The target was the nitrite reductase (NADH) small subunit from Micrococcales, in a sequence that may represent only one of its domains: MTVILEREEQLMSAPASGWHRVCPLDELELAWGEAALIDGIQVALFRVDAEKVYAVAQQDPATLANVMARGITGSRGSRPTIASPLHKEVYDLQTGECYSNPELRLPAFKTRMVDGFIEVEV
The starting binder, a 65-residue minibinder and the first reference: QEYEYFEKNRKENGLQYFASLLTSEDKKLILKYVKEAIEENPEKKKAYEKQFGMTIEELFEFLSQ

In silico complex, binder last:
């Protein structure tokens, strides 16, 4: 019984796939994507204005290459976008939705600022 | 928290140089698409050089390794 309970507690107390501290905000330049490794996942970070940072997967779902940090930021109306550097796909930075192909989704991760650091939830 | 431990090193978590994260398959895919794009529109050569921070000759050499 005790061994089983200890095993269940270990399984239930797995490390949070929650918030991870990545870098100070000041390490990100406007409009220039930076690649990050967060808990084994490649993430692209984009600072689009003084305090707005978006995080998406590095892997472009259309080309399967880890390239999104070299993508081009833009906007569609009030929505921030990221265009693939290799192909024509444009993704919504908040939802990950591809504007030209509803079958494609670029995973988007939540971000927040804590004590001047950017944190990402993966 | 794992973040605090790894912030000093940045080898396993945090910001990384873009090129250091590319797999062999990534390099093949990037090389393929960049060559195709430049063949279709030679003006893209300068765009790619700006995007990757190196001359196209340097980029092709790197991606071919």
């Amino acid at each position: 019984m005790t061994v089983i309970l200890e095993r269940e507690e270990q399984l239930m107390s797995a490390p949070a796939s929650g918030w991870h501290r990545v870098c100070p905000l000041d390490e990100l330049e406007l409009a220039w994507g930076e690649a990050a490794l967060i808990d084994g996942i490649q993430v692209a970070l984009f600072r689009v204005d003084a305090e707005k940072v978006y995080a998406v997967a590095q892997q472009d779902p259309a080309t399967l290459a880890n390239v999104m940090a070299r993508g081009i930021t833009g906007s569609r109306g009030s929505r921030p976008t990221i265009a693939s550097p290799l192909h024509k796909e444009v993704y919504d930075l908040q939802t990950g939705e591809c504007y030209s192909n509803p079958e494609l989704r670029l995973p988007a991760f939540k971000t927040r600022m804590v004590d001047g650091f950017i944190e990402v939830e993966v | 928290q794992e973040y605090e431990y790894f912030e000093k090193n940045r080898k396993e978590n945090g910001l990384q140089y873009f090129a250091s994260l590319l797999t062999s398959e990534d390099k093949k895919l990037i090389l393929k698409y960049v060559k195709e794009a430049i063949e279709e529109n030679p003006e893209k050569k300068k765009a790619y050089e700006k995007q990757f921070g190196m001359t196209i000759e340097e980029l092709f050499e790197f991606l071919s390794q």

Structures and outcomes alike were computed: a prediction model's judgement of the interface, not an assay, decided how each candidate fared.

The first candidate was Y3F+Q51R. In the starting design Y3, in the N-terminal loop, only grazed the target's R21, while Q51, in helix 3, hydrogen-bonded to the target's R70 through its own backbone and reached that residue's backbone with its side chain. Should Y3F+Q51R be adopted, the target was predicted to be held more tightly, and the pair became the reference. R51 now hydrogen-bonded to the backbone of the target's R70 and G71 and lay against I72, whereas F3 made no lasting contact. The longer arginine side chain probably helped by reaching further, despite sitting near the like charge of the target's R70.

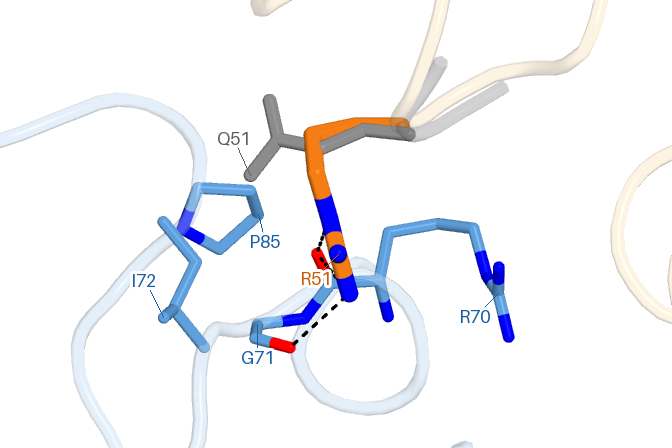
Close-up of Q51R, with the old side chain in gray, the new one in orange and the target's R70, G71, I72 and P85 in blue. Only one of the repeated predictions is pictured each time, with dashes for its possible hydrogen bonds; the text goes by what most predictions agree on, which may be fewer bonds.

K11I+R51K followed. K11, in helix 1, formed a salt bridge with the target's E29 and rested on W32; R51 held the contacts just described. The predicted verdict on K11I+R51K was reduced binding, and the reference stood. I11 touched nothing steadily, and K51 turned its side chain to the backbone of the target's P85, keeping only a backbone hydrogen bond to R70. An uncharged isoleucine cannot pair with E29, which may account for part of the loss.

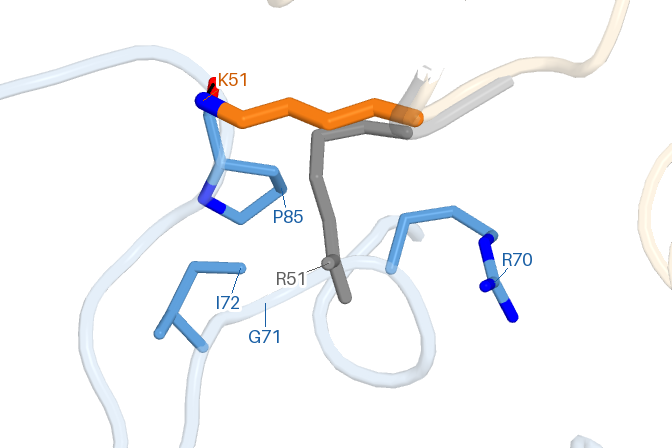
Close-up of R51K with the target's R70, G71, I72 and P85.

The next candidate, F6I+F18E+R51Y, altered three contact residues. F6, in the N-terminal loop, lay on the target's E27; F18, in helix 1, covered A35, Q58, V67 and R70; R51 gripped the R70–G71 backbone. Against the target, this form was predicted to perform far worse than the reference, which was kept. E18 gained a salt bridge with the target's R70 but lost Q58 and V67, I6 lost E27, and Y51 met only I72 and P85. The pose also shifted, and the binder's L15 left the target's W32 and R70. The new charge pair apparently did not repay the lost nonpolar contact.

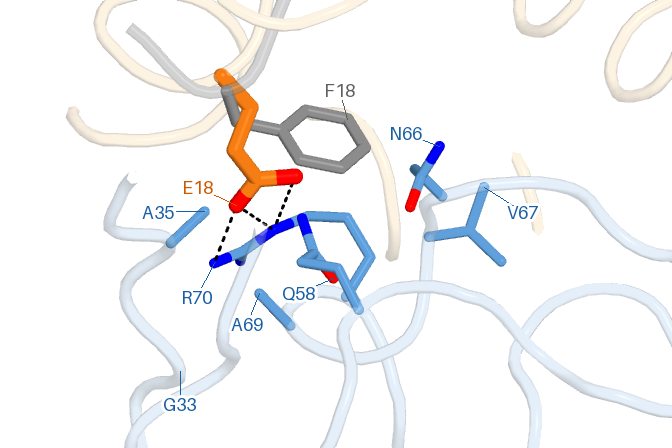
Close-up of F18E with the target's G33, A35, Q58, N66, V67, A69 and R70.

E4P+K11R+G53L came next. E4 and G53, both in loops, had no steady partner on the target, while K11 still paired with E29 and leaned on W32. Should these changes be adopted, the target was predicted to be held more tightly, and all three were carried forward. The pose shifted: L53 and R51 both packed against the target's W32, P4 remained without contact, and R11 had no steady contact in this model. The added nonpolar contact from L53 is a plausible contributor, but the three changes were not separated.

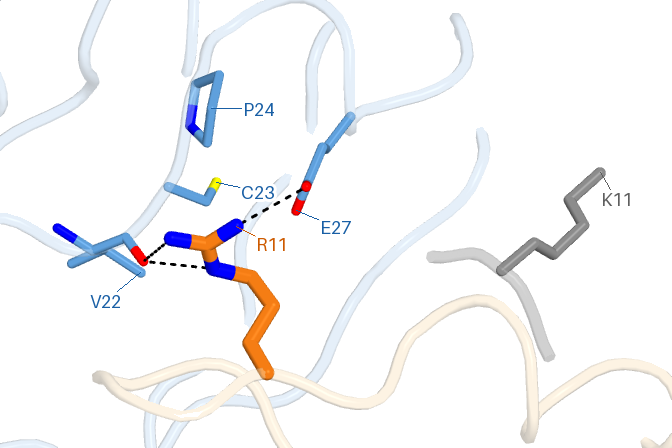
Close-up of K11R, the old binder laid onto the new pose, with the target's V22, C23, P24 and E27.

F18Y+Y33S was then tried. F18 packed on the target's V67, A69 and R70, and Y33, in helix 2, on T63, L86 and H87. The predicted verdict on F18Y+Y33S was strongly reduced binding, so the reference did not change. Y18 kept only R70 and S33 only L86; the pose moved, and the binder's Y48 lost its hydrogen bond to the backbone of the target's P85. Serine is much smaller than tyrosine, so lost contact area is a likely cause.

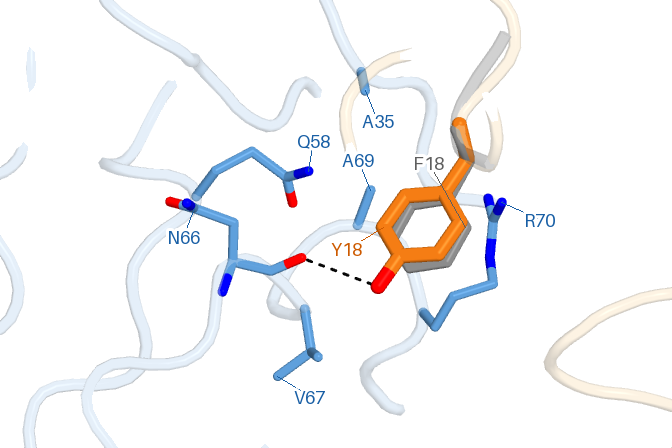
Close-up of F18Y with the target's A35, Q58, N66, V67, A69 and R70.

D26I+F52E changed one residue in helix 2 and one in helix 3. D26 hydrogen-bonded to both the side chain and the backbone of the target's N66, and F52 packed on R70. Against the target, this form was predicted to perform far worse than the reference, and it was set aside. Neither new side chain could be placed reliably, so its contacts cannot be read. Isoleucine has no polar group to replace the aspartate's hydrogen bonds, which fits the fall.

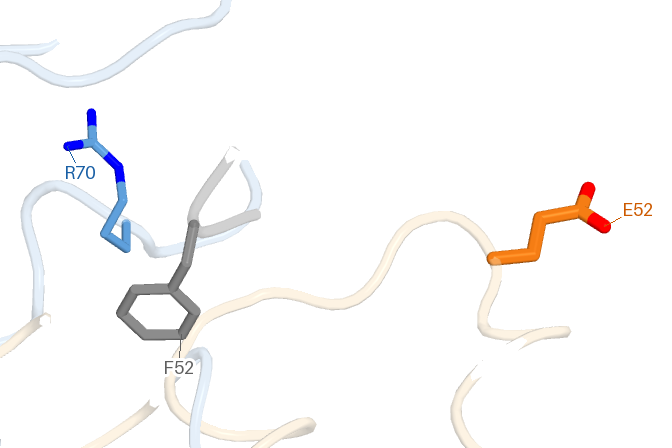
Close-up of F52E, the variant laid onto the earlier design's pose, with the target's R70.

In L22E+L29I, L22 sat in a loop and brushed the target's N66, while L29, in helix 2, packed on L64 and A65. Should this pair be adopted, the target was predicted to be held much more weakly; the reference was retained. E22 still only brushed N66, and I29 exchanged L64 for T63. The binder's K8 gained a hydrogen bond to the backbone of the target's E27, and L21 gained contact with A35. These modest shifts do not explain so large a loss.

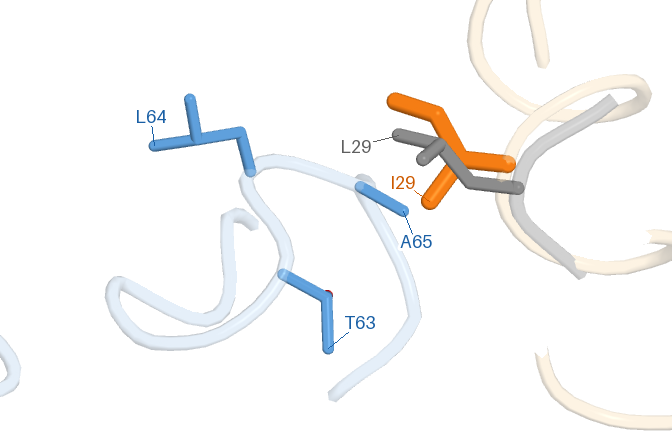
Close-up of L29I with the target's T63, L64 and A65.

R11E+L22M began from an R11 without steady contact and an L22 that merely grazed the target's N66. The predicted verdict on R11E+L22M was reduced binding, and neither change was kept. Neither new residue found a lasting partner, and the binder's F18 lost the target's A69. The contacts offer little further explanation.

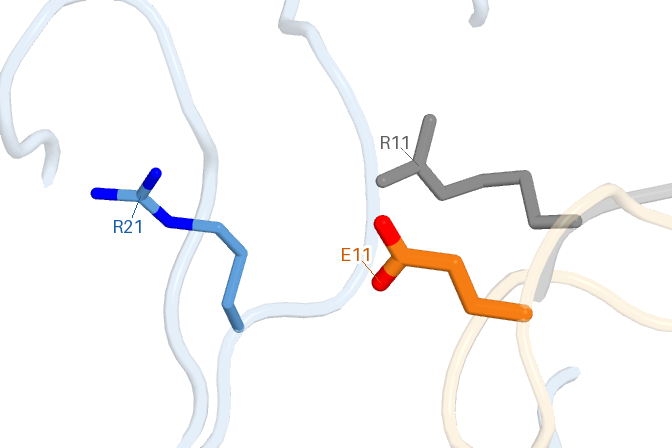
Close-up of R11E, the old binder laid onto the new pose, with the target's R21.

N9R+L29F+I30L combined a loop residue without target contact, N9, with two helix 2 residues: L29 on the target's L64 and A65, and I30 on V67 and L86. Against the target, it was predicted to perform far worse than the reference, which remained in place. R9 just reached E27, F29 traded L64 for T63, and L30 kept both of its partners. The binder's Y33 gained a hydrogen bond to the target's H87 but lost T63, F18 lost A69, and Y48 lost its bond to the P85 backbone. The bulkier phenylalanine at 29 may have disturbed its neighbours.

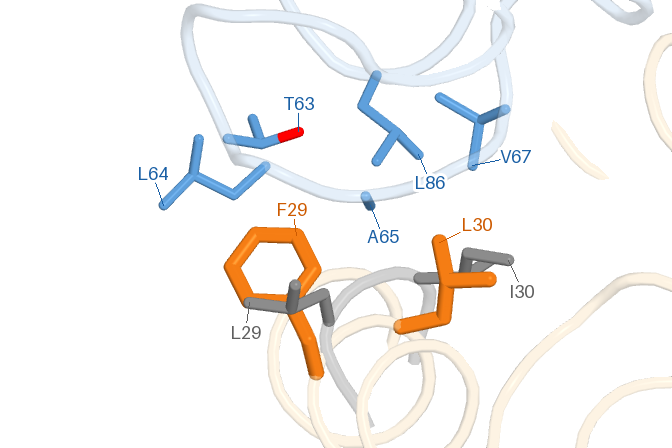
Close-up of L29F and I30L with the target's T63, L64, A65, V67 and L86.

With E2P+L15N, attention moved to the N-terminal loop and helix 1. E2 had no steady contact, and L15 packed on the target's C23. Should both changes be adopted, the target was predicted to be held more tightly, and the pair became the new reference. P2 packed on V22 and I38 and formed a backbone-to-backbone hydrogen bond with L37, while N15 hydrogen-bonded to R70. Nonpolar proline seems to suit the V22 and I38 surface, though the two changes were not tested apart.

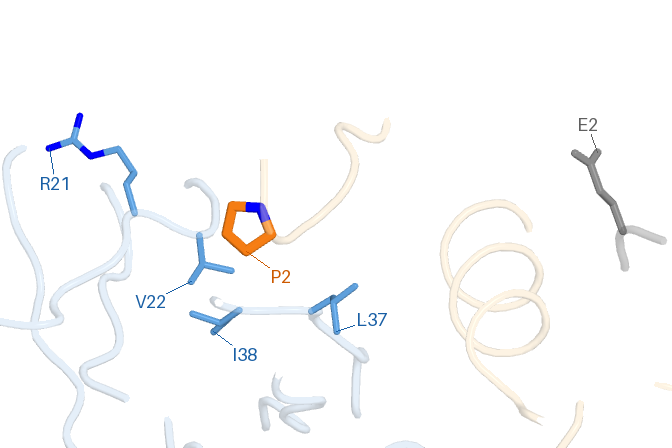
Close-up of E2P, the old binder laid onto the new pose, with the target's R21, V22, L37 and I38.

F3V+R10K tested two residues that by then had partners: F3 packed on the target's V22, C23, L28, E34 and A35, and R10, in helix 1, on E27. The predicted verdict on F3V+R10K was essentially unchanged binding, and the reference was left as it was. V3 only skimmed A35 and A36, K10 touched nothing steadily, and the binder's P2 lost I38 and its bond to L37. Why so many lost contacts cost so little is not evident from the model.

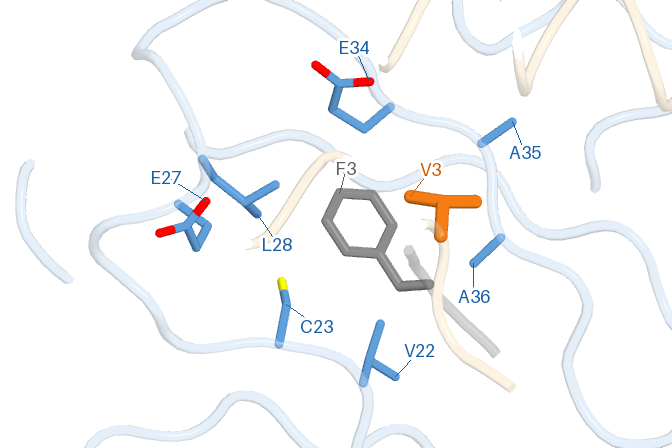
Close-up of F3V with the target's V22, C23, E27, L28, E34, A35 and A36.

N15L+R51Q restored the starting residue at both positions. N15 hydrogen-bonded to the target's R70; R51 packed on W32 and I72 and hydrogen-bonded to R70 and G71. Against the target, this form was predicted to perform worse than the reference, which was not replaced. L15 packed on V22 and C23, and Q51 kept its hydrogen bonds but lost W32 and I72. The pose shifted, giving the binder's G14 and Q16 new backbone bonds to the target's L37 and A35 while P2 lost its own to L37. Glutamine's shorter side chain probably explains the lost reach at 51.

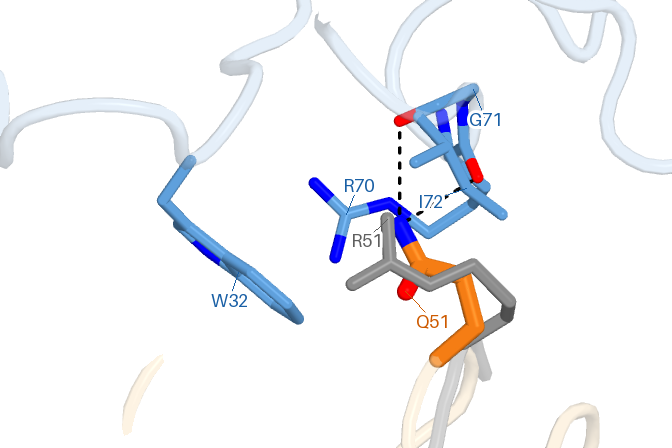
Close-up of R51Q with the target's W32, R70, G71 and I72.

R10G+R11E+L29R altered R10, on the target's E27; R11, which in this reference formed a salt bridge with E29 and packed on W32; and L29, on L64 and A65. Should the three be adopted, the target was predicted to be held more weakly, and the reference was unchanged. G10 lost its contact, R29 kept both of its partners, and E11 faced E29 with like charge. That repulsion is a probable contributor, although P2 also lost its contacts with L37 and I38.

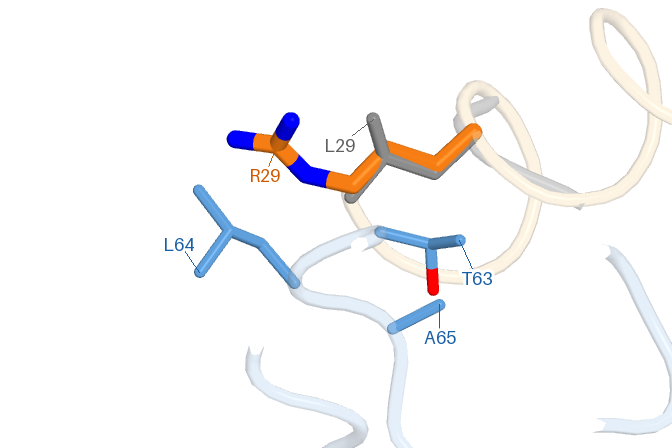
Close-up of L29R with the target's T63, L64 and A65.

Y48L+F52E changed two helix 3 residues: Y48, which lightly touched the target's P85 and L86, and F52, which packed on R70. The predicted verdict on Y48L+F52E was strongly reduced binding, and the reference was kept. Neither L48 nor E52 made steady contact; elsewhere, the binder's F18 lost A35, and R51 lost W32 and its backbone bond to R70. Glutamate's charge could in principle attract R70, but no such pairing was modelled, and the aromatic contact was gone.

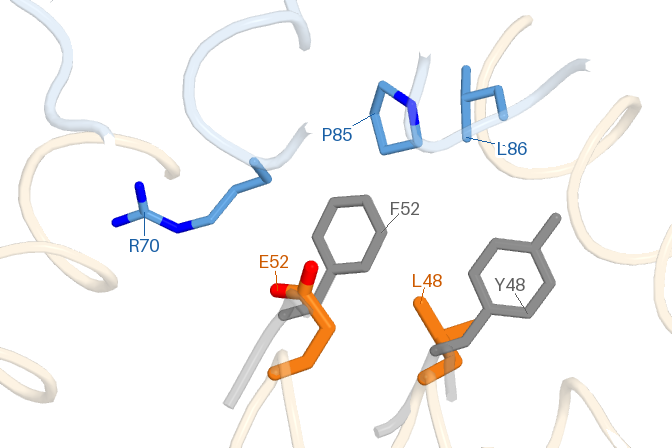
Close-up of Y48L and F52E with the target's R70, P85 and L86.

R11M+F52Y replaced R11, paired with the target's E29 and resting on W32, and F52, packed on R70. Against the target, this form was predicted to perform far worse than the reference, which stood. M11 made no steady contact, although the binder's R10 took up the salt bridge with E29; Y52 still packed on R70. P2 lost L37 and I38, and F3 lost E34. Uncharged methionine could not replace the arginine's pairing, but the contacts do not fully account for the size of the drop.

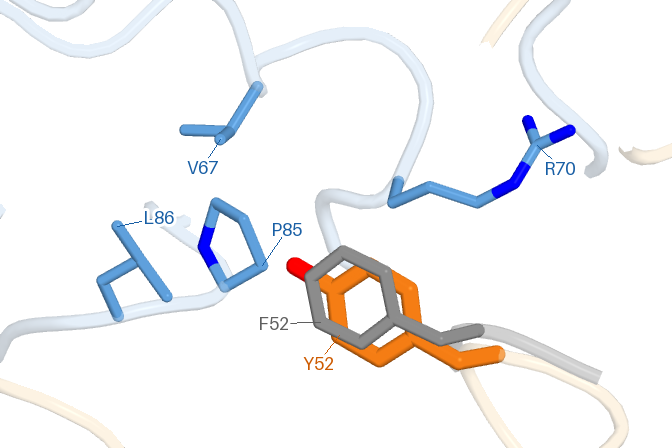
Close-up of F52Y with the target's V67, R70, P85 and L86.

P2E+F6Q+D26E altered P2, on the target's V22, L37 and I38; F6, on E27; and D26, hydrogen-bonded to N66. Should this form be adopted, the target was predicted to be held much more weakly, and none of it was carried forward. E26 kept the bonds to N66 and added contact with A65, but E2 and Q6 touched nothing steadily, L21 lost its backbone bond to Q42, and L29 lost L64 and A65. Losing two nonpolar loop residues is the likelier cause, though the changes were not isolated.

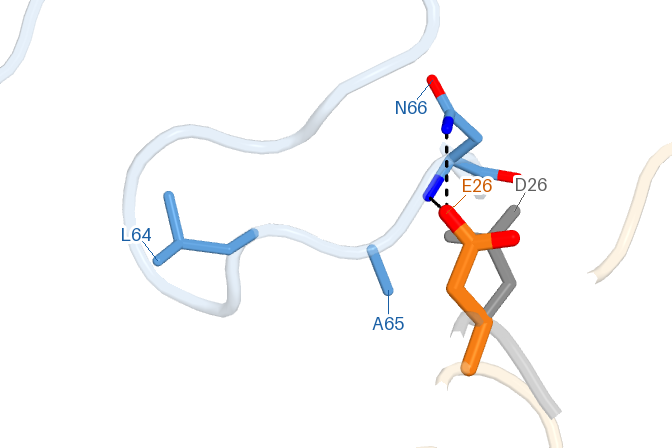
Close-up of D26E with the target's L64, A65 and N66.

The overall best was therefore the E2P+L15N candidate, which also carried Y3F, E4P, K11R, Q51R and G53L and was predicted to bind far better than the starting design: QPFPYFEKNRRENGNQYFASLLTSEDKKLILKYVKEAIEENPEKKKAYEKRFLMTIEELFEFLSQ

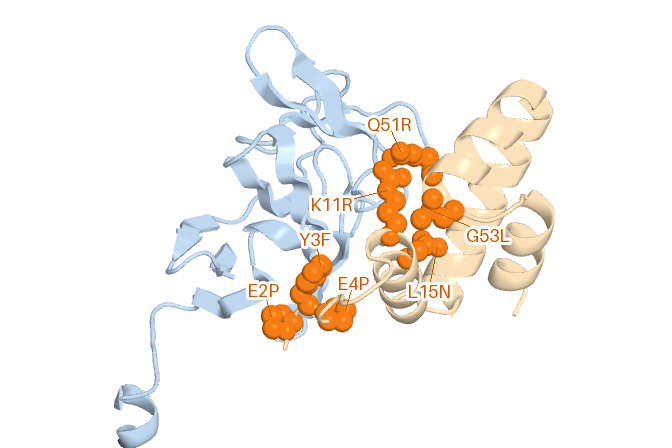
The whole final complex, with the target in pale blue, the binder in pale orange and the side chains that differ from the start as orange spheres.

Taken together, the predictions favoured a binder with a largely nonpolar face and a few well-placed polar groups. Around the target's R70 they favoured phenylalanine at 18 and 52: glutamate and tyrosine at either position appeared only in candidates that fell far behind. Arginine was favoured at 51, where it reached R70, G71, I72 and W32; lysine, tyrosine and glutamine all accompanied losses. Position 11 called for a basic residue facing E29, and isoleucine, methionine and glutamate there did less well. Aspartate at 26 suited N66, leucine at 29 suited L64 and A65, and tyrosine at 33 suited T63, L86 and H87. At the N-terminus, proline at 2 and phenylalanine at 6 were favoured, whereas position 3 seemed more tolerant. Asparagine at 15 and leucine at 53 came with gains but were never tested alone. Indeed, every change was made in company, so each of these preferences remains provisional. What the predictions advised against was acid opposite E29, charge in place of the aromatic residues near R70, and the loss of nonpolar contact in exchange for a single new polar one.